# Substitutions in a minibinder against an exonuclease

The target was an exonuclease.

Target sequence: MKRRYVAIDFETMDTWRATVCSIGIAVIKDNKITDTFYSLICPPSKDENYYCCKVHGLSYKDVKNSPSFQEIWEMIDKKYIKGSPLIAHNVGFEKSCINECNSEFGTNNKYEYVDTLKLGRRLLTELPNHQLDTVCEALGYHLKNHHNALDDAMACAEIFIRLNKKYRKVLNG

Starting binder: MDVLVEIERRPDGTLVDTLRSPSDDPAAIRAAFDFAWRVAEDGDVSRVAVYEVDPDGDPRVLFDRRR

Structure prediction before any mutation:
């Protein structure tokens, strides 16, 4: 197992993936969460999708004075990621958010990803679905505020930790 | 409505400092974020959080870093 991983989760204000409005981070060292981070983010547009906002409870008014994605991500990449693999539940979503937000700056956005959705499907085949809360429940982790970026990032980290502990031979193979 | 910065420090681990600013001032909100990032670098700081506090409602977390 690698020594260090970073779990991430985003919420978006609209269906455009650049409209990230909050971020949650959980750093894993030696199979334990050692650091967490949460921030609101001001998206590049005032547009709100009704269903997105209903899910996470944020509006543009709540985030309009927050730092931009570029400001936050520069700090996150430097201080938290440090070349570590990124963990997310349904990585395609987080990957698209990062790529859309960073594409105009020409930065190197190559990250290694670990997808807890894929791991859950591979290792927990008996579940009725592999949504974040279902996988958490199966692993004995209580997810407090689903659709809060920090709570969801911590859940991804805890899923990885517990799967890594239970299925070490499979994951390392 | 106010913006508060709460800081937890070791060895006590309890809330030690608060700063209060009006939440309708964009410069004050940005200053709170910048201050929180800077304070987070202090070795004895275990947590720094920025809240928006409505007298009539629940506080909203704007920023939270824990080590």
């Amino acid at each position: 197992m690698k020594r260090r991983y970073v779990a991430i989760d985003f919420e978006t204000m609209d269906t455009w993936r650049a409209t990230v409005c909050s971020i949650g981070i959980a750093v894993i060292k030696d199979n334990k969460i050692t650091d967490t981070f949460y921030s609101l983010i001001c998206p590049p547009s005032k547009d709100e999708n009704y269903y997105c906002c209903k899910v996470h409870g944020l509006s543009y008014k709540d985030v309009k004075n927050s730092p931009s994605f570029q400001e936050i991500w520069e700090m996150i990449d430097k201080k938290y990621i440090k070349g570590s693999p990124l963990i997310a539940h349904n990585v395609g979503f987080e990957k698209s958010c990062i790529n859309e937000c960073n594409s105009e700056f020409g930065t190197n956005n190559k990250y290694e990803y670990v997808d807890t959705l894929k791991l859950g499907r591979r290792l927990l085949t008996e579940l009725p679905n592999h949504q974040l809360d279902t996988v958490c429940e199966a692993l004995g982790y209580h997810l407090k505020n689903h659709h809060n970026a920090l709570d969801d990032a911590m859940a991804c980290a805890e899923i990885f930790i517990r799967l890594n502990k239970k299925y070490r031979k499979v994951l390392n193979g | 409505m106010d913006v508060l910065v709460e800081i937890e420090r070791r060895p006590d681990g309890t809330l030690v400092d608060t700063l209060r600013s009006p939440s309708d001032d964009p410069a004050a909100i940005r200053a709170a974020f910048d201050f929180a990032w800077r304070v987070a670098e202090d070795g004895d700081v275990s947590r720094v959080a920025v809240y928006e506090v409505d007298p009539d409602g629940d506080p909203r977390v704007l920023f939270d870093r824990r080590r």

All structures and effects on binding described here were computed from modelled complexes rather than measured.

## Helix 1 and the near half of strand 4

Round 1 examined P26T and R60T. P26, in the binder's helix 1, had rested on target N65, while R60, in strand 4, had formed a salt bridge with target D62. Predicted binding was essentially unaffected, and the starting design remained the baseline. Binder T26 hydrogen-bonded to target N65, while T60 lost the bridge and only grazed target L40. The bridge may have been dispensable, or offset by new helix contacts with target S66, P67 and Y80.

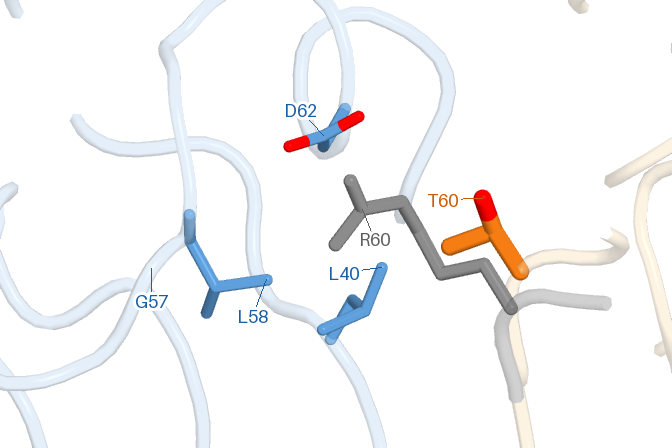
R60T, with the old side chain in gray, the new in orange, and target L40, G57, L58 and D62 in blue. Only one of the repeated predictions is pictured each time, with dashes for its possible hydrogen bonds; only those that persist from model to model count as bonds in the text.

Round 2 paired L62S with F63M. Binder L62 had met target L40 through both backbone and side chain, and F63 had lain against target F37. Carrying both substitutions, the binder was predicted to bind worse, so they were dropped. Serine kept the backbone hydrogen bond but lost the packing, while methionine still reached target F37. Poorer hydrophobic cover was a plausible cause, though either substitution could have been responsible.

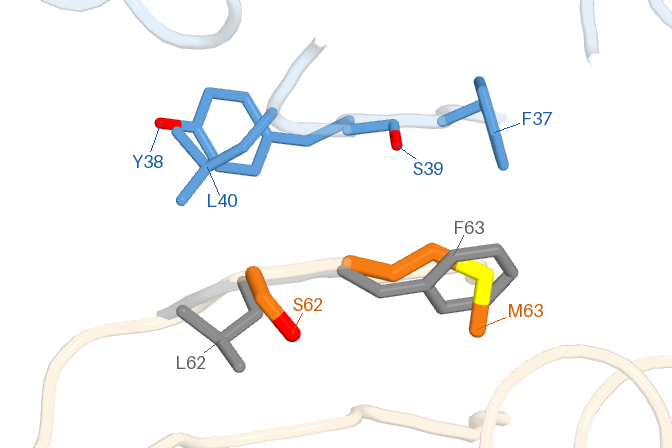
L62S and F63M beside target F37, Y38, S39 and L40.

Round 3 made R60K, at the arginine paired with target D62. As I read the prediction, it was a non-event for binding, and R60 stayed. Lysine, also long and positively charged, reproduced both the packing and the salt bridge.

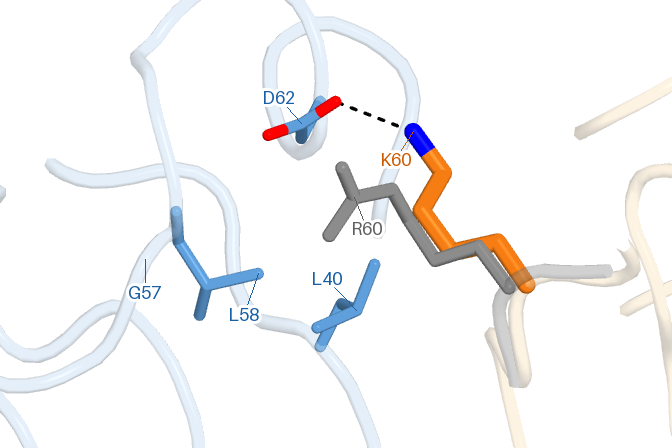
R60K near target L40, G57, L58 and D62.

Round 4 introduced F33Y in helix 1, where phenylalanine had sat against the target loop residues S66 and P67. The prediction classed it as affinity-enhancing, and it became the baseline. Tyrosine preserved that packing and added a hydrogen bond to target S66. Its hydroxyl probably supplied a polar partner for the loop without sacrificing the fit of the ring.

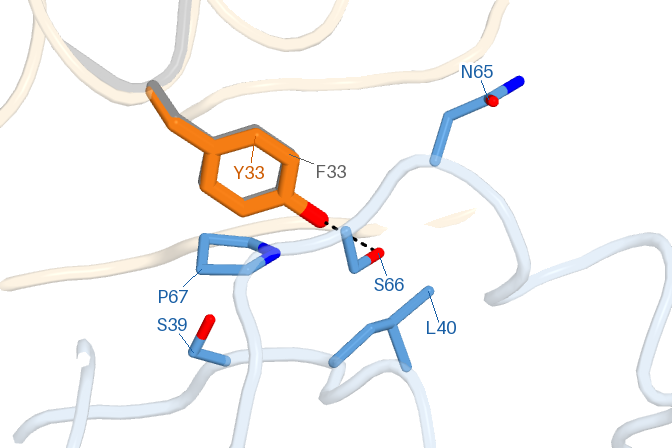
F33Y among target S39, L40, N65, S66 and P67.

## The far half of strand 4

Round 5 combined D2N and D64A. Binder D2, in strand 1, had no lasting target contact, and D64 had a backbone hydrogen bond with target Y38. The variant was predicted to lose affinity and was set aside. Alanine retained that bond, and binder E41 gained packing against target K79, so the contacts did not explain the loss.

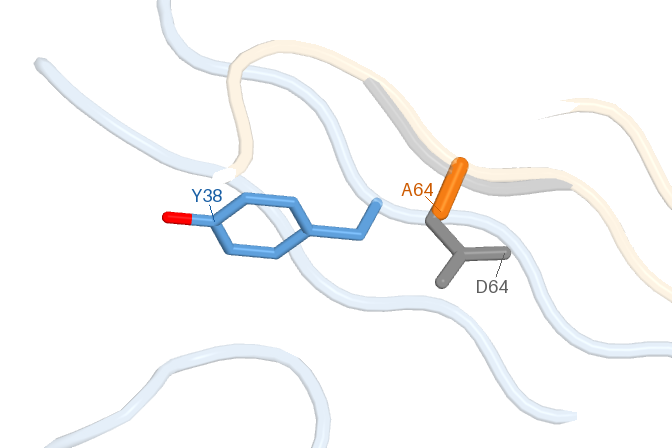
D64A opposite target Y38.

Round 6 tried R66H, at a residue whose backbone had paired with target T36. It was predicted to leave binding about the same and was not adopted. Histidine made the same main-chain hydrogen bond, which likely asked little of the side chain.

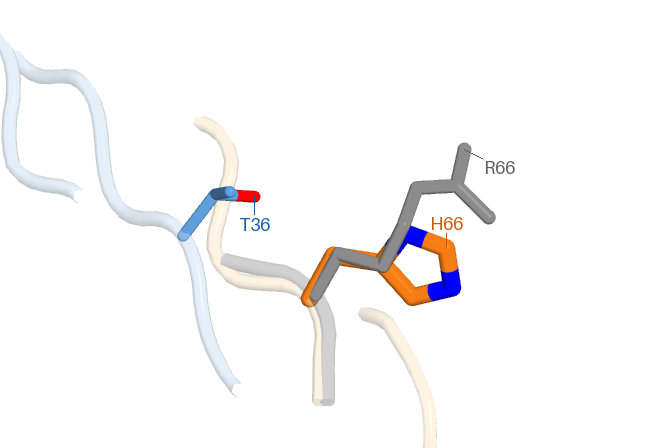
R66H opposite target T36.

Round 7 examined R67Y at the binder's C terminus, where arginine had leaned on target D35. Modelled binding was diminished, and R67 stayed. Tyrosine only skimmed target T34 and D35. A flexible, positive side chain probably suited that acidic spot better than a neutral ring.

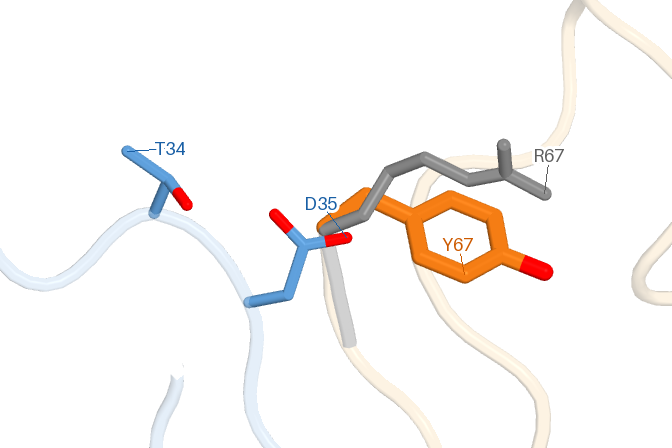
R67Y near target T34 and D35.

## The contact face of helix 1

Round 8 made P26L, at the proline touching target N65. With leucine there, the binder was expected to bind much like the baseline, which was retained. Leucine touched the same residue, suggesting that this contact did not require proline's shape.

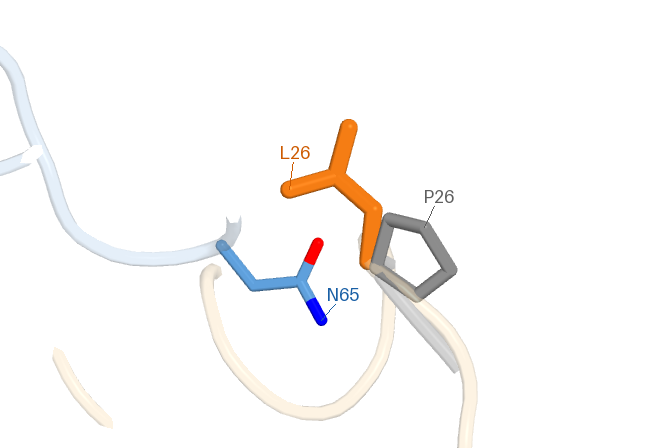
P26L beside target N65.

Round 9 tried Y33E, replacing the tyrosine that had covered target S66 and P67 and hydrogen-bonded to the serine. I read the prediction as a large loss for binding, and Y33 stayed. The variant could not be placed reliably on the target, so its contacts were unknown. Glutamate presumably gave up the ring's packing and brought a charge into a site where shedding water would be costly.

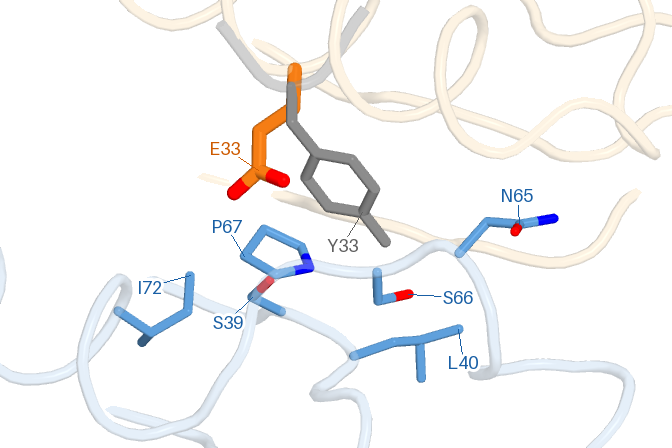
Y33E, laid onto the earlier design's pose, with target S39, L40, N65, S66, P67 and I72.

Round 10 joined I29H in the helix with V61W in strand 4. Isoleucine had contacted target N65, and valine target Y38. The pair was classed as strongly affinity-reducing in the prediction and was discarded. Both new residues kept the old partners, leaving the drop unexplained by contacts. Tryptophan's bulk or histidine's polarity might have fitted poorly, but neither was tested alone.

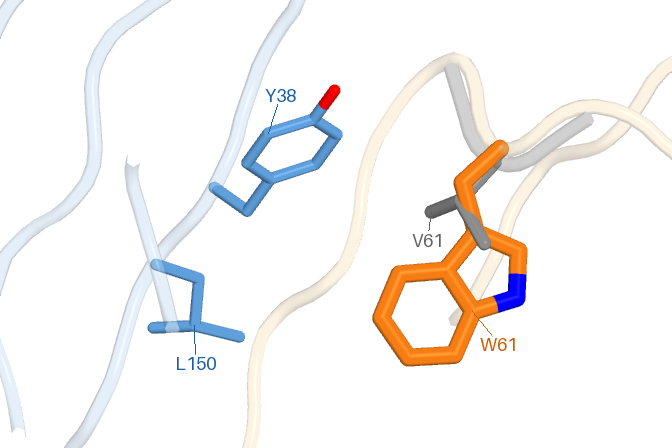
V61W with target Y38 and L150.

Round 11 brought W37F and E41D, a helical turn apart. Binder W37 had pressed on target F37 and M75, and E41 had formed a salt bridge with target K79. The variant was predicted to gain affinity, and both substitutions joined F33Y in the baseline. The binder's new F37 nestled against target P67, I72 and M75, D41 kept the bridge, and binder F63 gained contact with target S39. The smaller side chains may have let the helix settle more snugly on this hydrophobic patch, although the credit could not be divided between them.

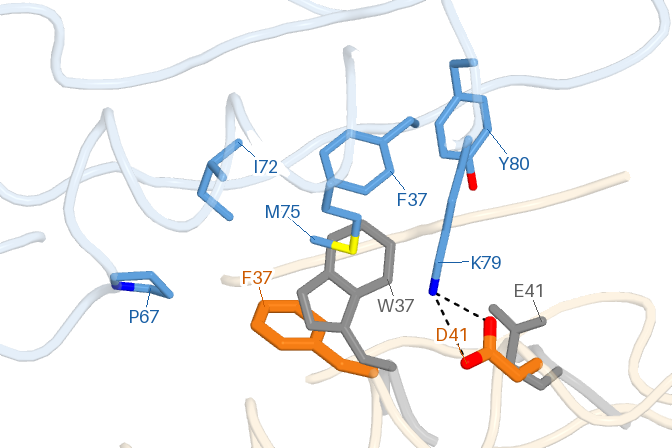
W37F and E41D with target F37, P67, I72, M75, K79 and Y80.

## Side chains along the paired strands

Round 12 combined F63H and R67I. Binder F63 had lain across target F37 and S39, and R67 against target D35. The pair was predicted to weaken binding and was dropped. Histidine still met target F37 and hydrogen-bonded to the backbone of target Y38, but isoleucine scarcely reached target D35 and Y80. Binder R65 also came close to the similarly charged target K79. Reduced packing or that repulsion could have outweighed the contacts gained.

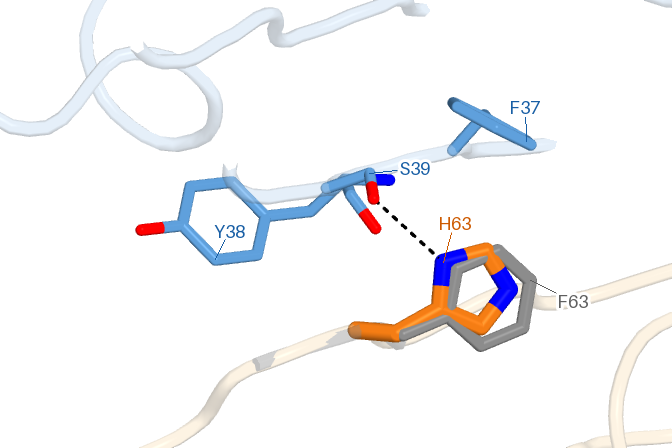
F63H beside target F37, Y38 and S39.

Round 13 examined L62R with D64A. In this baseline, the old residues held target L40 and Y38, respectively, through backbone hydrogen bonds alone. Computed binding was little affected, and neither substitution was kept. Both bonds survived, and binder R62 lay along target L40 and hydrogen-bonded to target S66. Binder F63 lost contact with target S39, perhaps cancelling any benefit.

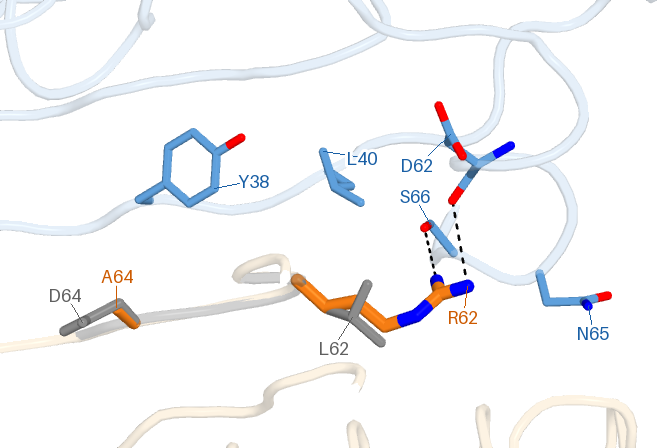
L62R and D64A with target Y38, L40, D62, N65 and S66.

Round 14 paired I7V, at a strand 1 position without a persistent target partner, with D64A, opposite target Y38. Carrying both, the binder was predicted to bind like the baseline, which stood. Valine made no stable target contact and alanine preserved the backbone pairing, consistent with an undisturbed interface.

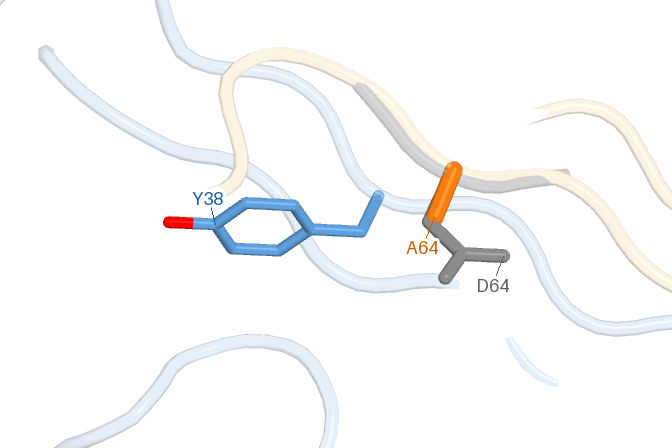
D64A next to target Y38.

Round 15 combined V39L and L62R. Binder V39, in helix 1, had no regular target contact, while L62 had paired with the backbone of target L40. To my eye the prediction was a loss for binding, and the pair was rejected. Arginine again reached target L40 and S66, and also bonded to the backbone of target D62, while binder F63 again left target S39. Because L62R had been tolerated in round 13, I suspected that the larger leucine disturbed the binder's own packing, but V39L was never isolated.

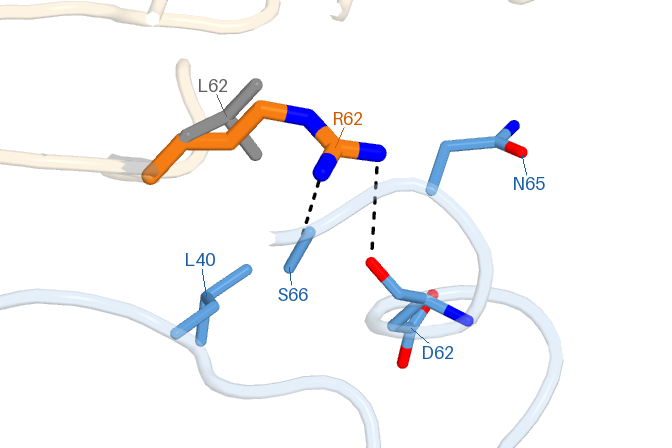
L62R among target L40, D62, N65 and S66.

## In and around the binding face

Round 16 made A31R, at a helix position that had not engaged the target. Its predicted class was affinity-neutral, and A31 stayed. Arginine found no partner on the target either, and probably faced solvent.

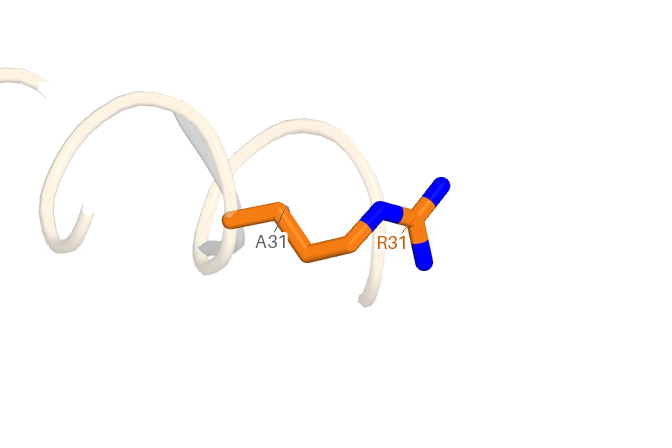
A31R, with no target residue close enough to draw.

Round 17 tried I29V, at the isoleucine resting on target N65. The variant was expected to keep roughly the baseline's affinity and was not carried forward. Valine maintained the contact, so isoleucine's extra carbon seemed to contribute little. Binder R67 formed a salt bridge with target D35, without evident benefit.

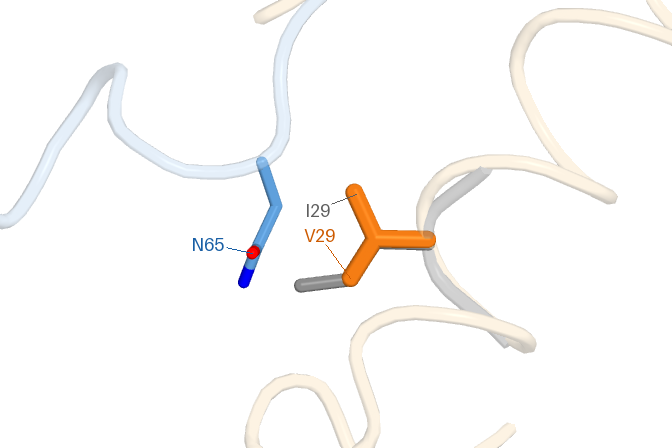
I29V beside target N65.

Round 18 paired L15F, in a binder loop, with S21G, in strand 2. Neither old residue had consistently touched the target. The pair was predicted to leave binding much as it was, and the baseline held. The replacements also stayed out of the interface, which likely explained the indifference.

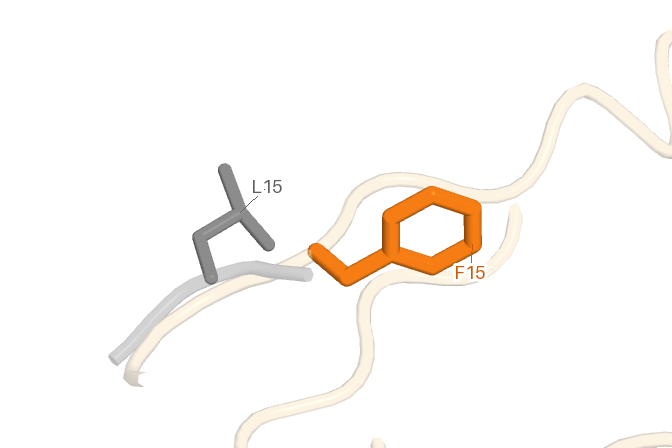
L15F, with no target residue near enough to show.

Round 19 examined D64A alone, at the aspartate whose backbone had bonded to target Y38. Predicted binding was essentially unaffected, and D64 stayed. The bond persisted with alanine, so the side chain appeared dispensable. This pointed toward D2N, or the combination, as the trouble in round 5, although the baseline had since changed.

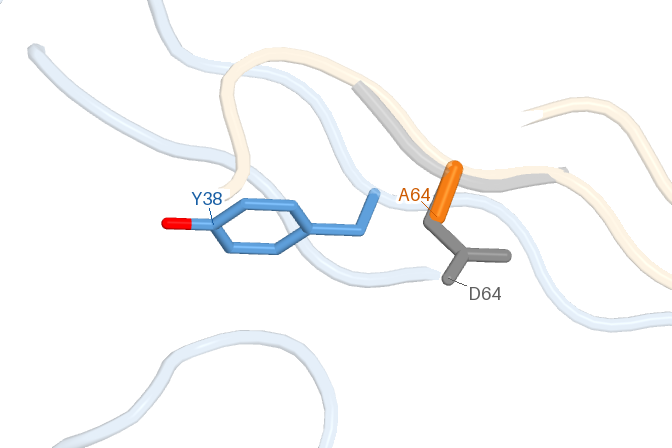
D64A across from target Y38.

## The whole interface

The best design carried F33Y, W37F and E41D. It was predicted to bind better than the start, with a confidently modelled interface.

Final binder: MDVLVEIERRPDGTLVDTLRSPSDDPAAIRAAYDFAFRVADDGDVSRVAVYEVDPDGDPRVLFDRRR

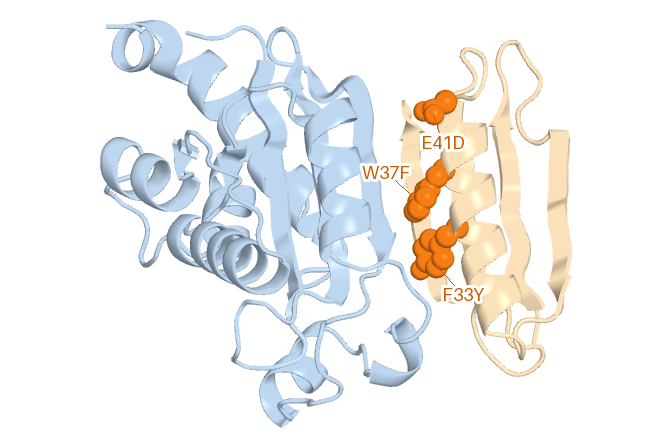
The final complex, with the target in pale blue, the binder in pale orange and the side chains that differ from the start as orange spheres.

The predictions favored a binder that paired a strand with the target's own and laid a helix alongside. Binder positions 62, 64 and 66 supplied backbone hydrogen bonds to target L40, Y38 and T36, and tolerated some variation in side chain. The favored designs kept a small hydrophobic residue at binder 61 against target Y38, phenylalanine at 63 against target F37, and arginine at 67 beside target D35.

On the binder's helix, the predictions preferred tyrosine at 33, offering a ring and a hydrogen bond to the target's S66–P67 loop. They also preferred phenylalanine at 37, against target P67, I72 and M75, together with aspartate at 41 facing target K79. Binder 29 accepted isoleucine or valine, and 26 and 60 were permissive.

The predictions argued most strongly against glutamate at binder 33 and the I29H and V61W pair. They also disfavored R67Y and the combinations L62S with F63M, F63H with R67I, D2N with D64A, and V39L with L62R.